# Changing an antibody against a cupin domain

An arginine in a surface loop marks this site on a cupin domain-containing protein from Betaproteobacteria, and both chains of the starting antibody Fv reach it. Every structure and effect on binding here is a computed estimate, presumably reasonable, and none is a measurement.

Target: MGGPDYSPVFGGCVEGDRMMVAVMRAPAGKFADLHSHPNEQWIYILEGRLEFHIEDQVQILGPGAVIYIPAEKLHKAGALPDSDCVFFTCKDAASGLHGTKHPE

Starting antibody: VH: EVQLQQSGAELVRPGALVKLSCKASGFTFTGYSFHWVKQRPEQGLEWIGRINPLFGLTIYDPKFQGKASITADTSSNTAYLQLSSLTSEDTAVYYCAREEDGSPYGVLDYWGQGTSVTVSS VL: DIQMTQSPASLSVSVGETVTITCRASENIYNILAWYQQKQGKSPQLLVYAASNLADGVPSRFSGSGSGTQYSLKINSLQSEDFGNYYCQHDFSGNRLTFGGGTKLEIK

Computed backbone of the complex, before any changes:
């Protein structure tokens, strides 16, 4: 399953009644555009390193990191140039699967 | 106090199987990944693989696939390395070491004392 | 695979001297490089992470530097306890740790 227009990540998604989960791959050196979505989102990094931007903060995180993205919070992330980043993620299913790209 | 206590020395015959243990204490076991590193006599360090015990996720150096099996038991805070079909090339000291989950640095910040394995005919 | 070439393979020096050990990667490793010290009969211990950060408890006479494909460990004013083996290490994506070949530091 491919990602939305604002994100180069791709992977497989499984949707239950109330939750969706996915394992996603962010290509090395590629960033998703700044965006938001109504879902809370949890991310767990399996491989690689992710540069994550939220609330004007930047963190670089590696395998084993747990990232929480609050509902409606603007964020963007990308894999560092050295390798792809593989991560598990989950969101609620009722708010849809894709976020809203920030028009800037 | 952080500890990684490894099992005792092994003297084994070619073709046998051995299972080494690495018992962790003094820190949260499931907050770390555990690596195994081989060092042959008078040789450098070779990475074998790692396990993330929280999810049981393993990665191996291709050189050790089919040779090594890494497991963990969260109820006993112990990581294991199993080596199969032993040959003289497997004679080495084997270290376990930990890596903090989420760290972007890719480093092994604490090492066990090592387990000597000798394969003799 | 990323190749890590460490030099020199061995070095014979006196207490009080300053030494530099180098580690070269076959491609850019983005400062994801560590240095370890292994004293005779002991386990390796972390000295430097992220190319230039000293691990807790490591004396300030040790320093790491470098970027891109070229990295160095410098030991100022060697002490008798500094003799042993030194290894650089890189971790590609969390999936593949690679060690340099090592440098044996001996007393002259």
């Amino acid at each position: 399953m491919g990602g939305p227009d604002y994100s180069p990540v791709f992977g497989g998604c499984v949707e239950g009644d109330r939750m969706m989960v996915a394992v996603m791959r962010a290509p090395a050196g590629k960033f998703a555009d700044l965006h938001s979505h109504p879902n809370e989102q949890w991310i767990y990094i399996l491989e690689g390193r992710l540069e994550f931007h939220i609330e004007d903060q930047v963190q670089i995180l590696g395998p084993g990191a747990v990232i929480y993205i609050p509902a409606e919070k603007l964020h963007k992330a990308g894999a560092l140039p050295d390798s792809d980043c593989v991560f598990f993620t989950c969101k609620d299913a009722a708010s849809g699967l894709h976020g809203t790209k920030h028009p800037e | 106090e952080v500890q990684l206590q490894q099992s005792g020395a092994e003297l084994v015959r070619p073709g046998a199987l051995v299972k080494l243990s690495c018992k962790a204490s003094g820190f949260t076991f499931t907050g770390y990944s555990f690596h195994w590193v081989k060092q042959r006599p008078e040789q450098g360090l070779e990475w074998i693989g790692r396990i993330n015990p929280l999810f049981g996720l393993t990665i191996y150096d291709p050189k050790f696939q089919g040779k090594a099996s890494i497991t963990a038991d969260t109820s006993s805070n112990t990581a294991y390395l199993q080596l199969s079909s032993l040959t003289s090339e497997d004679t080495a000291v084997y270290y376990c070491a930990r890596e903090e989950d989420g760290s972007p640095y890719g480093v092994l910040d604490y090492w066990g004392q090592g387990t000597s394995v000798t394969v003799s005919s | 695979d990323i190749q890590m070439t460490q030099s020199p393979a061995s070095l014979s020096v006196s207490v009080g001297e300053t030494v530099t050990i180098t580690c070269r990667a076959s491609e850019n490793i983005y400062n994801i490089l560590a240095w370890y010290q292994q004293k005779q009969g002991k386990s390796p211990q972390l000295l430097v992470y992220a190319a230039s950060n000293l691990a807790d408890g490591v004396p300030s006479r040790f320093s790491g530097s470098g970027s891109g494909t070229q990295y160095s460990l410098k030991i100022n004013s060697l002490q008798s306890e500094d003799f042993g083996n030194y290894y650089c290490q890189h971790d590609f994506s969390g999936n593949r740790l690679t060690f340099g070949g090592g440098t044996k530091l001996e007393i002259k």

Numbering runs sequentially along each chain, and residues without a heavy-chain or light-chain label belong to the target. The arginine is R49. Each design modifies the template, the best design so far, which is initially the starting antibody.

## Heavy-chain F55V/P104W

What does heavy-chain F55V/P104W do? The design is predicted to bind far more weakly. In the template, the phenylalanine rests against Y44, while the proline lies on I60 and L61 and makes a backbone hydrogen bond to R49. The new complex cannot be placed reliably, so lost packing and crowding by tryptophan are only possible explanations.

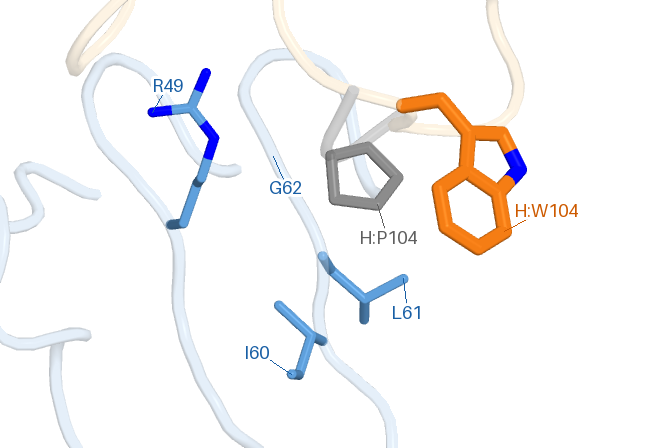
Heavy-chain P104W is overlaid on the template's pose near R49, I60, L61 and G62, with the old side chain gray, the new one orange and target residues blue. Only one of the repeated predictions is pictured each time, with dashes for its possible hydrogen bonds; only those that persist from model to model count as bonds in the text.

## Heavy-chain G102M, light-chain F92N

How does heavy-chain G102M fare with light-chain F92N? Predicted binding is much weaker, with no dependable pose. The glycine's backbone hydrogen-bonds to that of G62 and P63, a close approach that a side chain might obstruct. The phenylalanine that meets S83 is also replaced, so neither change can be singled out.

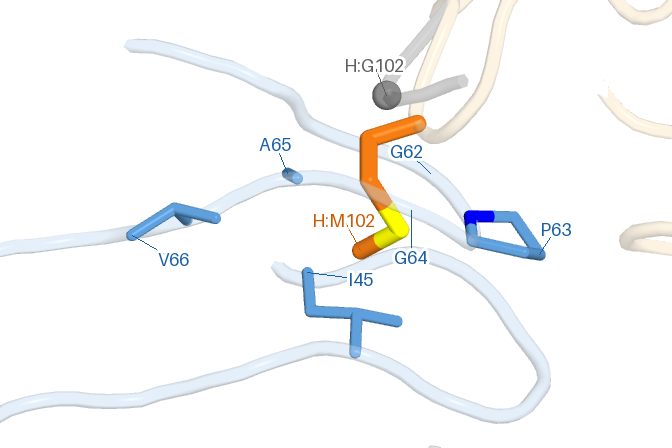
Heavy-chain G102M is overlaid on the template's pose beside G62, P63 and G64.

## Heavy-chain D101M/S103T

What follows from heavy-chain D101M/S103T? This design is predicted to bind more weakly. The aspartate sits against G64, and the serine only grazes G62 and P63. Larger side chains may fit poorly there, but their placement is too uncertain to tell.

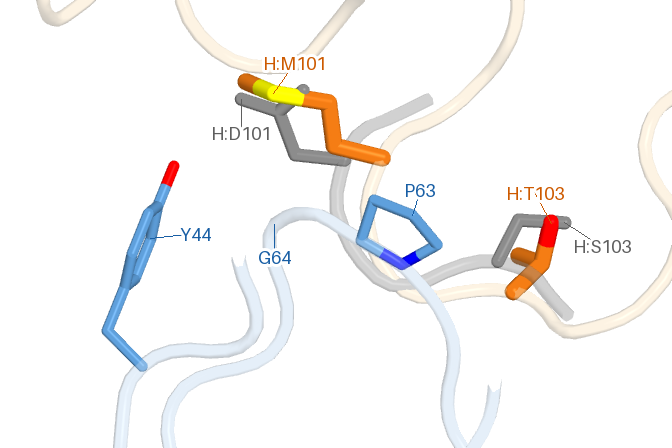
Heavy-chain D101M/S103T appears with Y44, P63 and G64.

## Heavy-chain S103L, light-chain S93N

What happens with heavy-chain S103L and light-chain S93N? Binding is expected to be far weaker. The heavy-chain serine hardly meets the target, whereas light-chain S93 hydrogen-bonds to G48, backbone to backbone. Asparagine might disturb that fit, though there is no trustworthy pose to confirm it.

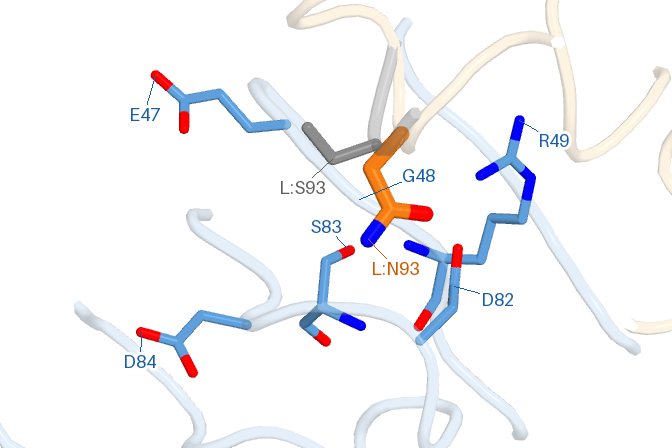
Light-chain S93N is overlaid on the template's pose near G48, R49, D82 and S83.

## Heavy-chain D101L, light-chain S93Y

How does heavy-chain D101L with light-chain S93Y compare? It is predicted to bind much more weakly than the template. The original residues lie against G64 and G48, respectively, where bulky replacements may lack room. The new contacts cannot be established.

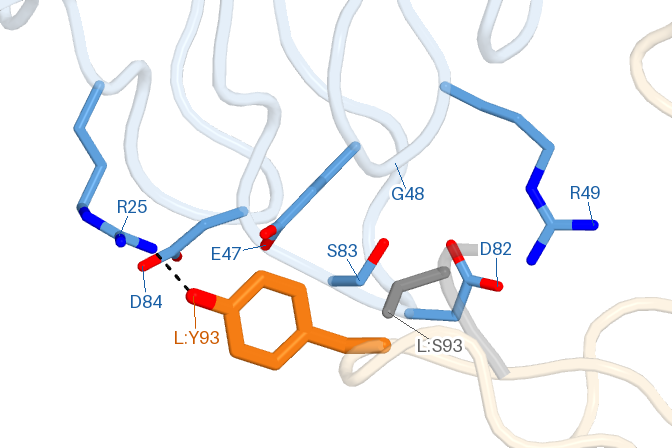
Light-chain S93Y is shown with E47, G48, R49, D82 and S83.

## Heavy-chain G106E, light-chain S93T

What is the effect of heavy-chain G106E with light-chain S93T? The prediction is far weaker binding, again without a credible pose. The glycine skims R49, so glutamate might seem a natural partner for that charge. Any attraction is perhaps outweighed by its bulk, or by branched threonine beside the backbone bond to G48.

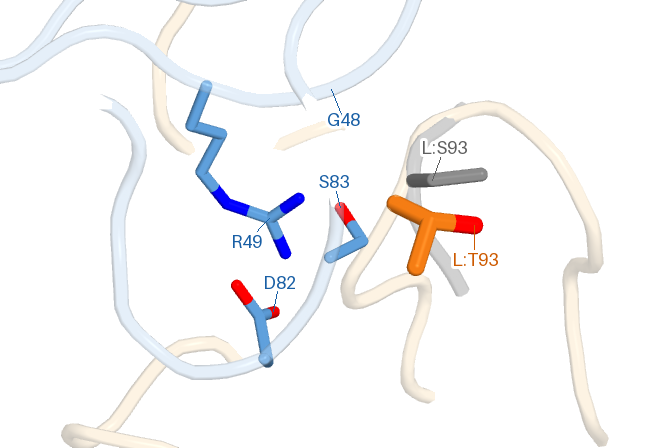
Light-chain S93T appears among G48, R49, D82 and S83.

## Light-chain F92K/S93G

What does light-chain F92K/S93G do? The design is predicted to bind more tightly and becomes the template. Lysine trades phenylalanine's packing on S83 for a hydrogen bond to the D82 backbone. Glycine keeps the backbone bond to G48, although heavy-chain P104 loses its packing on L61. The new polar contact, the reduced bulk or both may explain the gain.

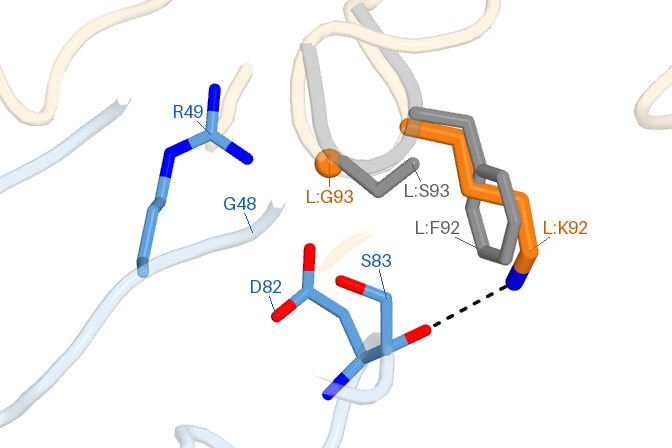
Light-chain F92K/S93G is shown with G48, R49, D82 and S83.

## Heavy-chain D101N, light-chain I32W

How does heavy-chain D101N fare with light-chain I32W? Predicted binding tightens, and both changes enter the template. Asparagine keeps aspartate's contact with G64. Isoleucine lay against only R49, but tryptophan also reaches I60, L80 and D82. Heavy-chain P104 regains L61, while light-chain D91 loses its salt bridge to R49. A broad aromatic ring suits arginine and aliphatic neighbours, which plausibly helps, though its effect is not isolated.

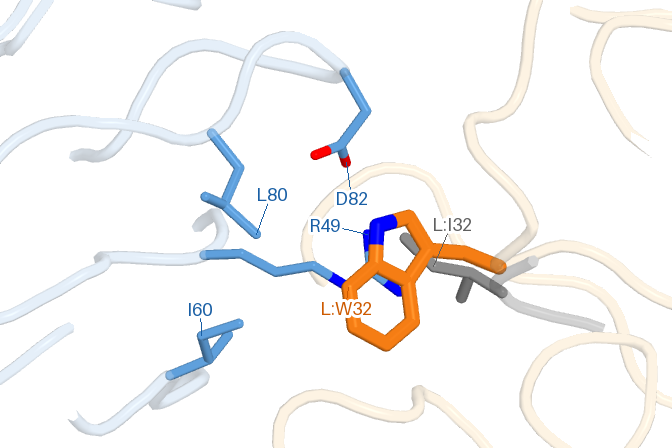
Light-chain I32W appears with R49, I60, L80 and D82.

## Heavy-chain F55I/I59K

What comes of heavy-chain F55I/I59K? This design is predicted to bind more tightly and takes over as the template. Heavy-chain I55 packs against Y44 as phenylalanine did. Heavy-chain I59 only brushed E47, whereas lysine lies against it and forms a salt bridge. That charge pairing is a likely contributor, but the changes arrive together.

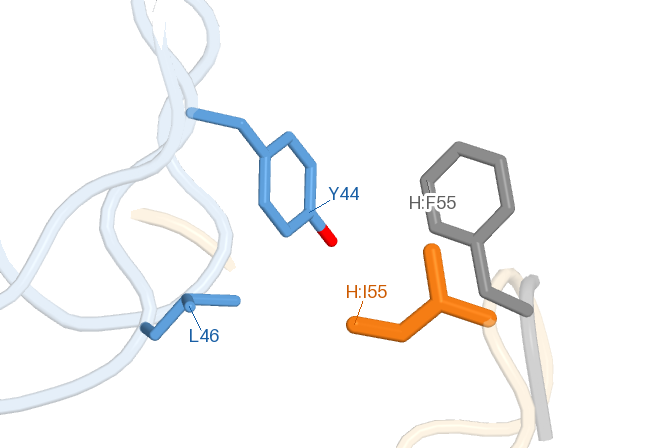
Heavy-chain F55I is shown beside Y44 and L46.

## Light-chain N95R/L97I

What happens with light-chain N95R/L97I? Predicted binding is about the same, so the template stays. Arginine replaces asparagine's hydrogen bond to E47 with a salt bridge and hydrogen-bonds to S83 and the D84 backbone. It also approaches positively charged R25, and repulsion may cancel the gains. Neither side chain at light-chain position 97 contacts the target consistently.

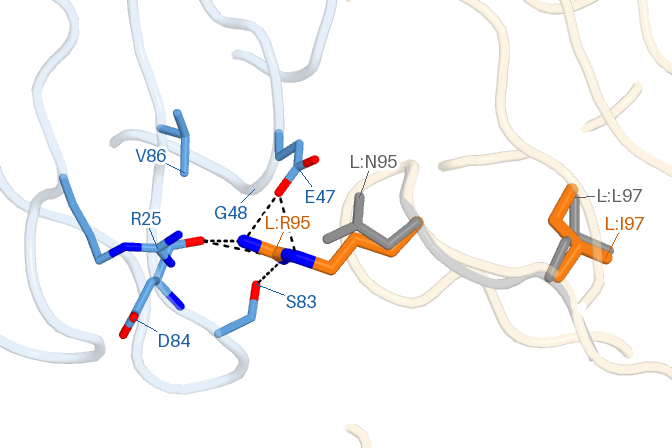
Light-chain N95R/L97I appears with R25, E47, S83 and D84.

## Heavy-chain N52E, light-chain L97I

How does heavy-chain N52E with light-chain L97I compare? It is expected to bind about as tightly as the template, which is retained. Glutamate preserves asparagine's hydrogen bond to Y44 and adds packing there, suggesting that either polar group can serve. Light-chain position 97 still has no lasting contact.

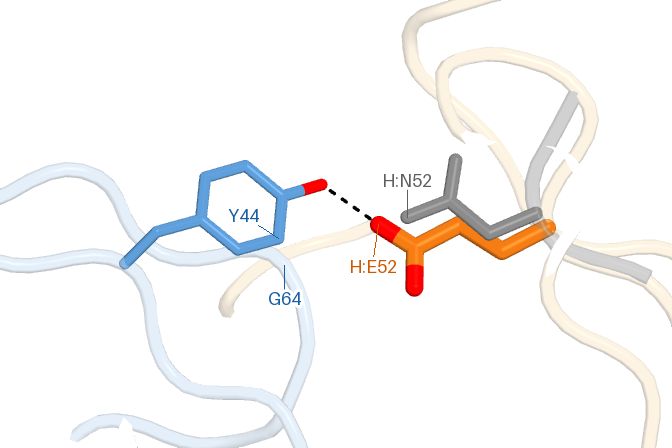
Heavy-chain N52E is shown with Y44 and G64.

## Heavy-chain N52L, light-chain Y30A

What follows from heavy-chain N52L with light-chain Y30A? The design is predicted to bind far more weakly. Leucine's side chain cannot hydrogen-bond to Y44 and only grazes the target, while alanine gives up tyrosine's packing on P81 and D82. Heavy-chain P104 also loses packing on R49 and L61, and light-chain W32 on D82. A new contact between heavy-chain L57 and L46 apparently cannot compensate.

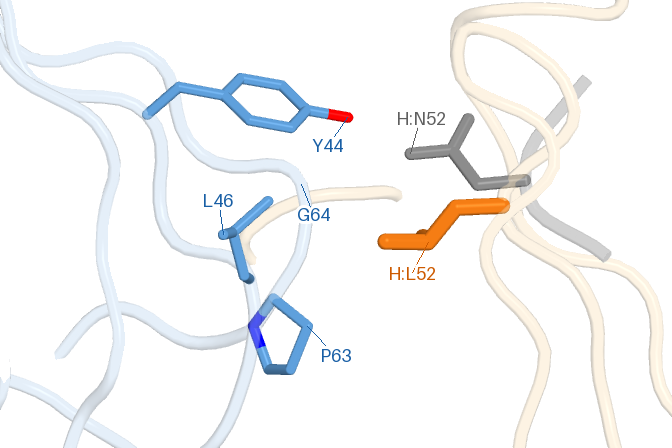
Heavy-chain N52L appears with Y44, L46, P63 and G64.

## Heavy-chain K59R, light-chain N95R

What do heavy-chain K59R and light-chain N95R do together? Modelled binding is essentially unchanged, and neither is kept. The heavy-chain arginine retains lysine's salt bridge to E47 but not its packing. The light-chain arginine again bonds with E47, S83 and D84, and light-chain K92 gains packing on S83. Repulsion from nearby R25 may offset these additions.

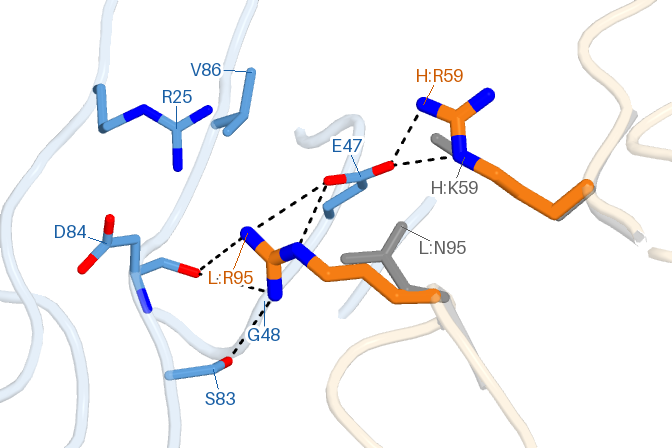
Heavy-chain K59R and light-chain N95R are shown with R25, E47, S83 and D84.

## Light-chain Y30F/G93M

How does light-chain Y30F/G93M fare? It is predicted to bind more weakly. Phenylalanine preserves the packing on P81 and D82. Methionine keeps the backbone bond to G48 and adds packing on G48, R49 and P63. However, light-chain K92 loses its bond to D82 and light-chain N95 loses E47, so the bulk may displace neighbours in the loop.

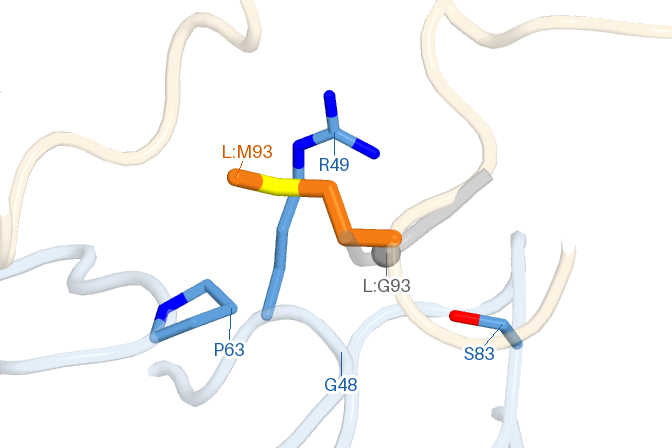
Light-chain G93M appears with G48, R49, P63 and S83.

## Light-chain G93S/N95K

What is the effect of light-chain G93S/N95K? Weaker binding is predicted. Serine keeps the G48 backbone bond and adds hydrogen bonds to R49, D82 and S83. Lysine touches E47 without asparagine's hydrogen bond or a salt bridge, and sits near R25. Heavy-chain K59 also loses its packing on E47. These costs seem to outweigh the added bonds.

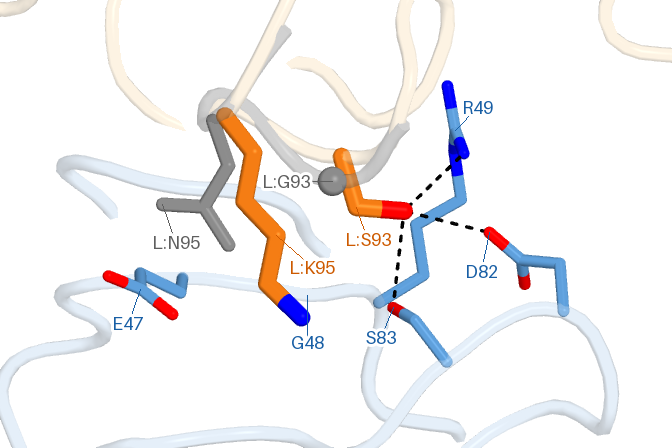
Light-chain G93S/N95K is shown with E47, G48, R49, D82 and S83.

## Heavy-chain L54F/S103T

What happens with heavy-chain L54F/S103T? Predicted binding stays about level, and the template stands. Phenylalanine meets Y44 as leucine does, and threonine, like serine, merely brushes G62 and P63. This tolerance hints that methionine was the difficulty in heavy-chain D101M/S103T, although the templates differ.

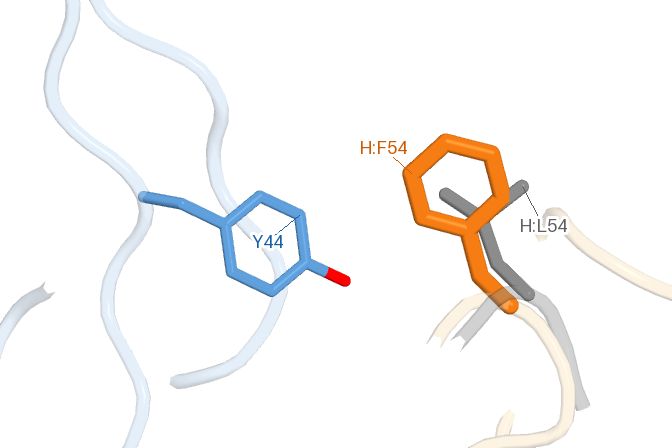
Heavy-chain L54F appears beside Y44.

## What this target wants

The best design combines heavy-chain F55I/I59K/D101N with light-chain I32W/F92K/S93G. It is predicted to bind far more tightly than the starting antibody, through a confidently modelled interface.

Its sequence: VH: EVQLQQSGAELVRPGALVKLSCKASGFTFTGYSFHWVKQRPEQGLEWIGRINPLIGLTKYDPKFQGKASITADTSSNTAYLQLSSLTSEDTAVYYCAREENGSPYGVLDYWGQGTSVTVSS VL: DIQMTQSPASLSVSVGETVTITCRASENIYNWLAWYQQKQGKSPQLLVYAASNLADGVPSRFSGSGSGTQYSLKINSLQSEDFGNYYCQHDKGGNRLTFGGGTKLEIK

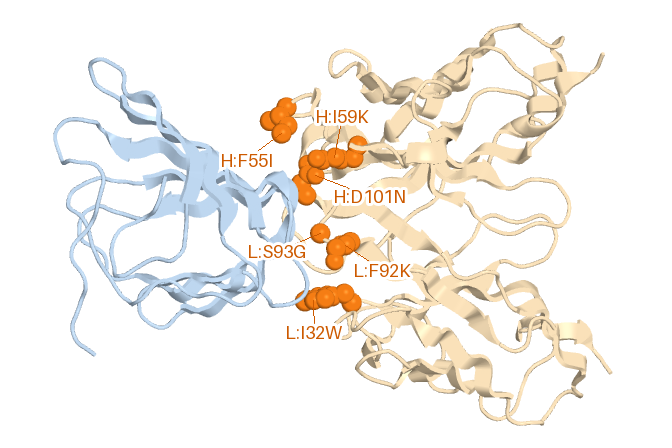
The final complex shows the target in pale blue, the antibody in pale orange and side chains that differ from the start as orange spheres.

The predictions favor glycine where backbones pair, with heavy-chain G102 against G62 and P63, and light-chain G93 against G48. Around R49, they favor light-chain W32 and heavy-chain P104 for packing, alongside a backbone hydrogen bond involving light-chain D91. An aromatic ring at light-chain position 30 covers P81 and D82, and light-chain K92 reaches the D82 backbone.

Y44 appears to want a hydrogen-bonding partner at heavy-chain position 52 and sizeable hydrophobic side chains at heavy-chain positions 54 and 55. E47 suits a positive charge at heavy-chain position 59, supported by neutral, polar light-chain N95. Compact, polar heavy-chain N101 fits against G64.

Because the changes come in pairs, these preferences are inferences. The predictions argue against adding bulk where backbones meet, or removing the Y44 hydrogen bond together with the ring over P81. They show no benefit from positive charge near R25, even when it brings extra contacts.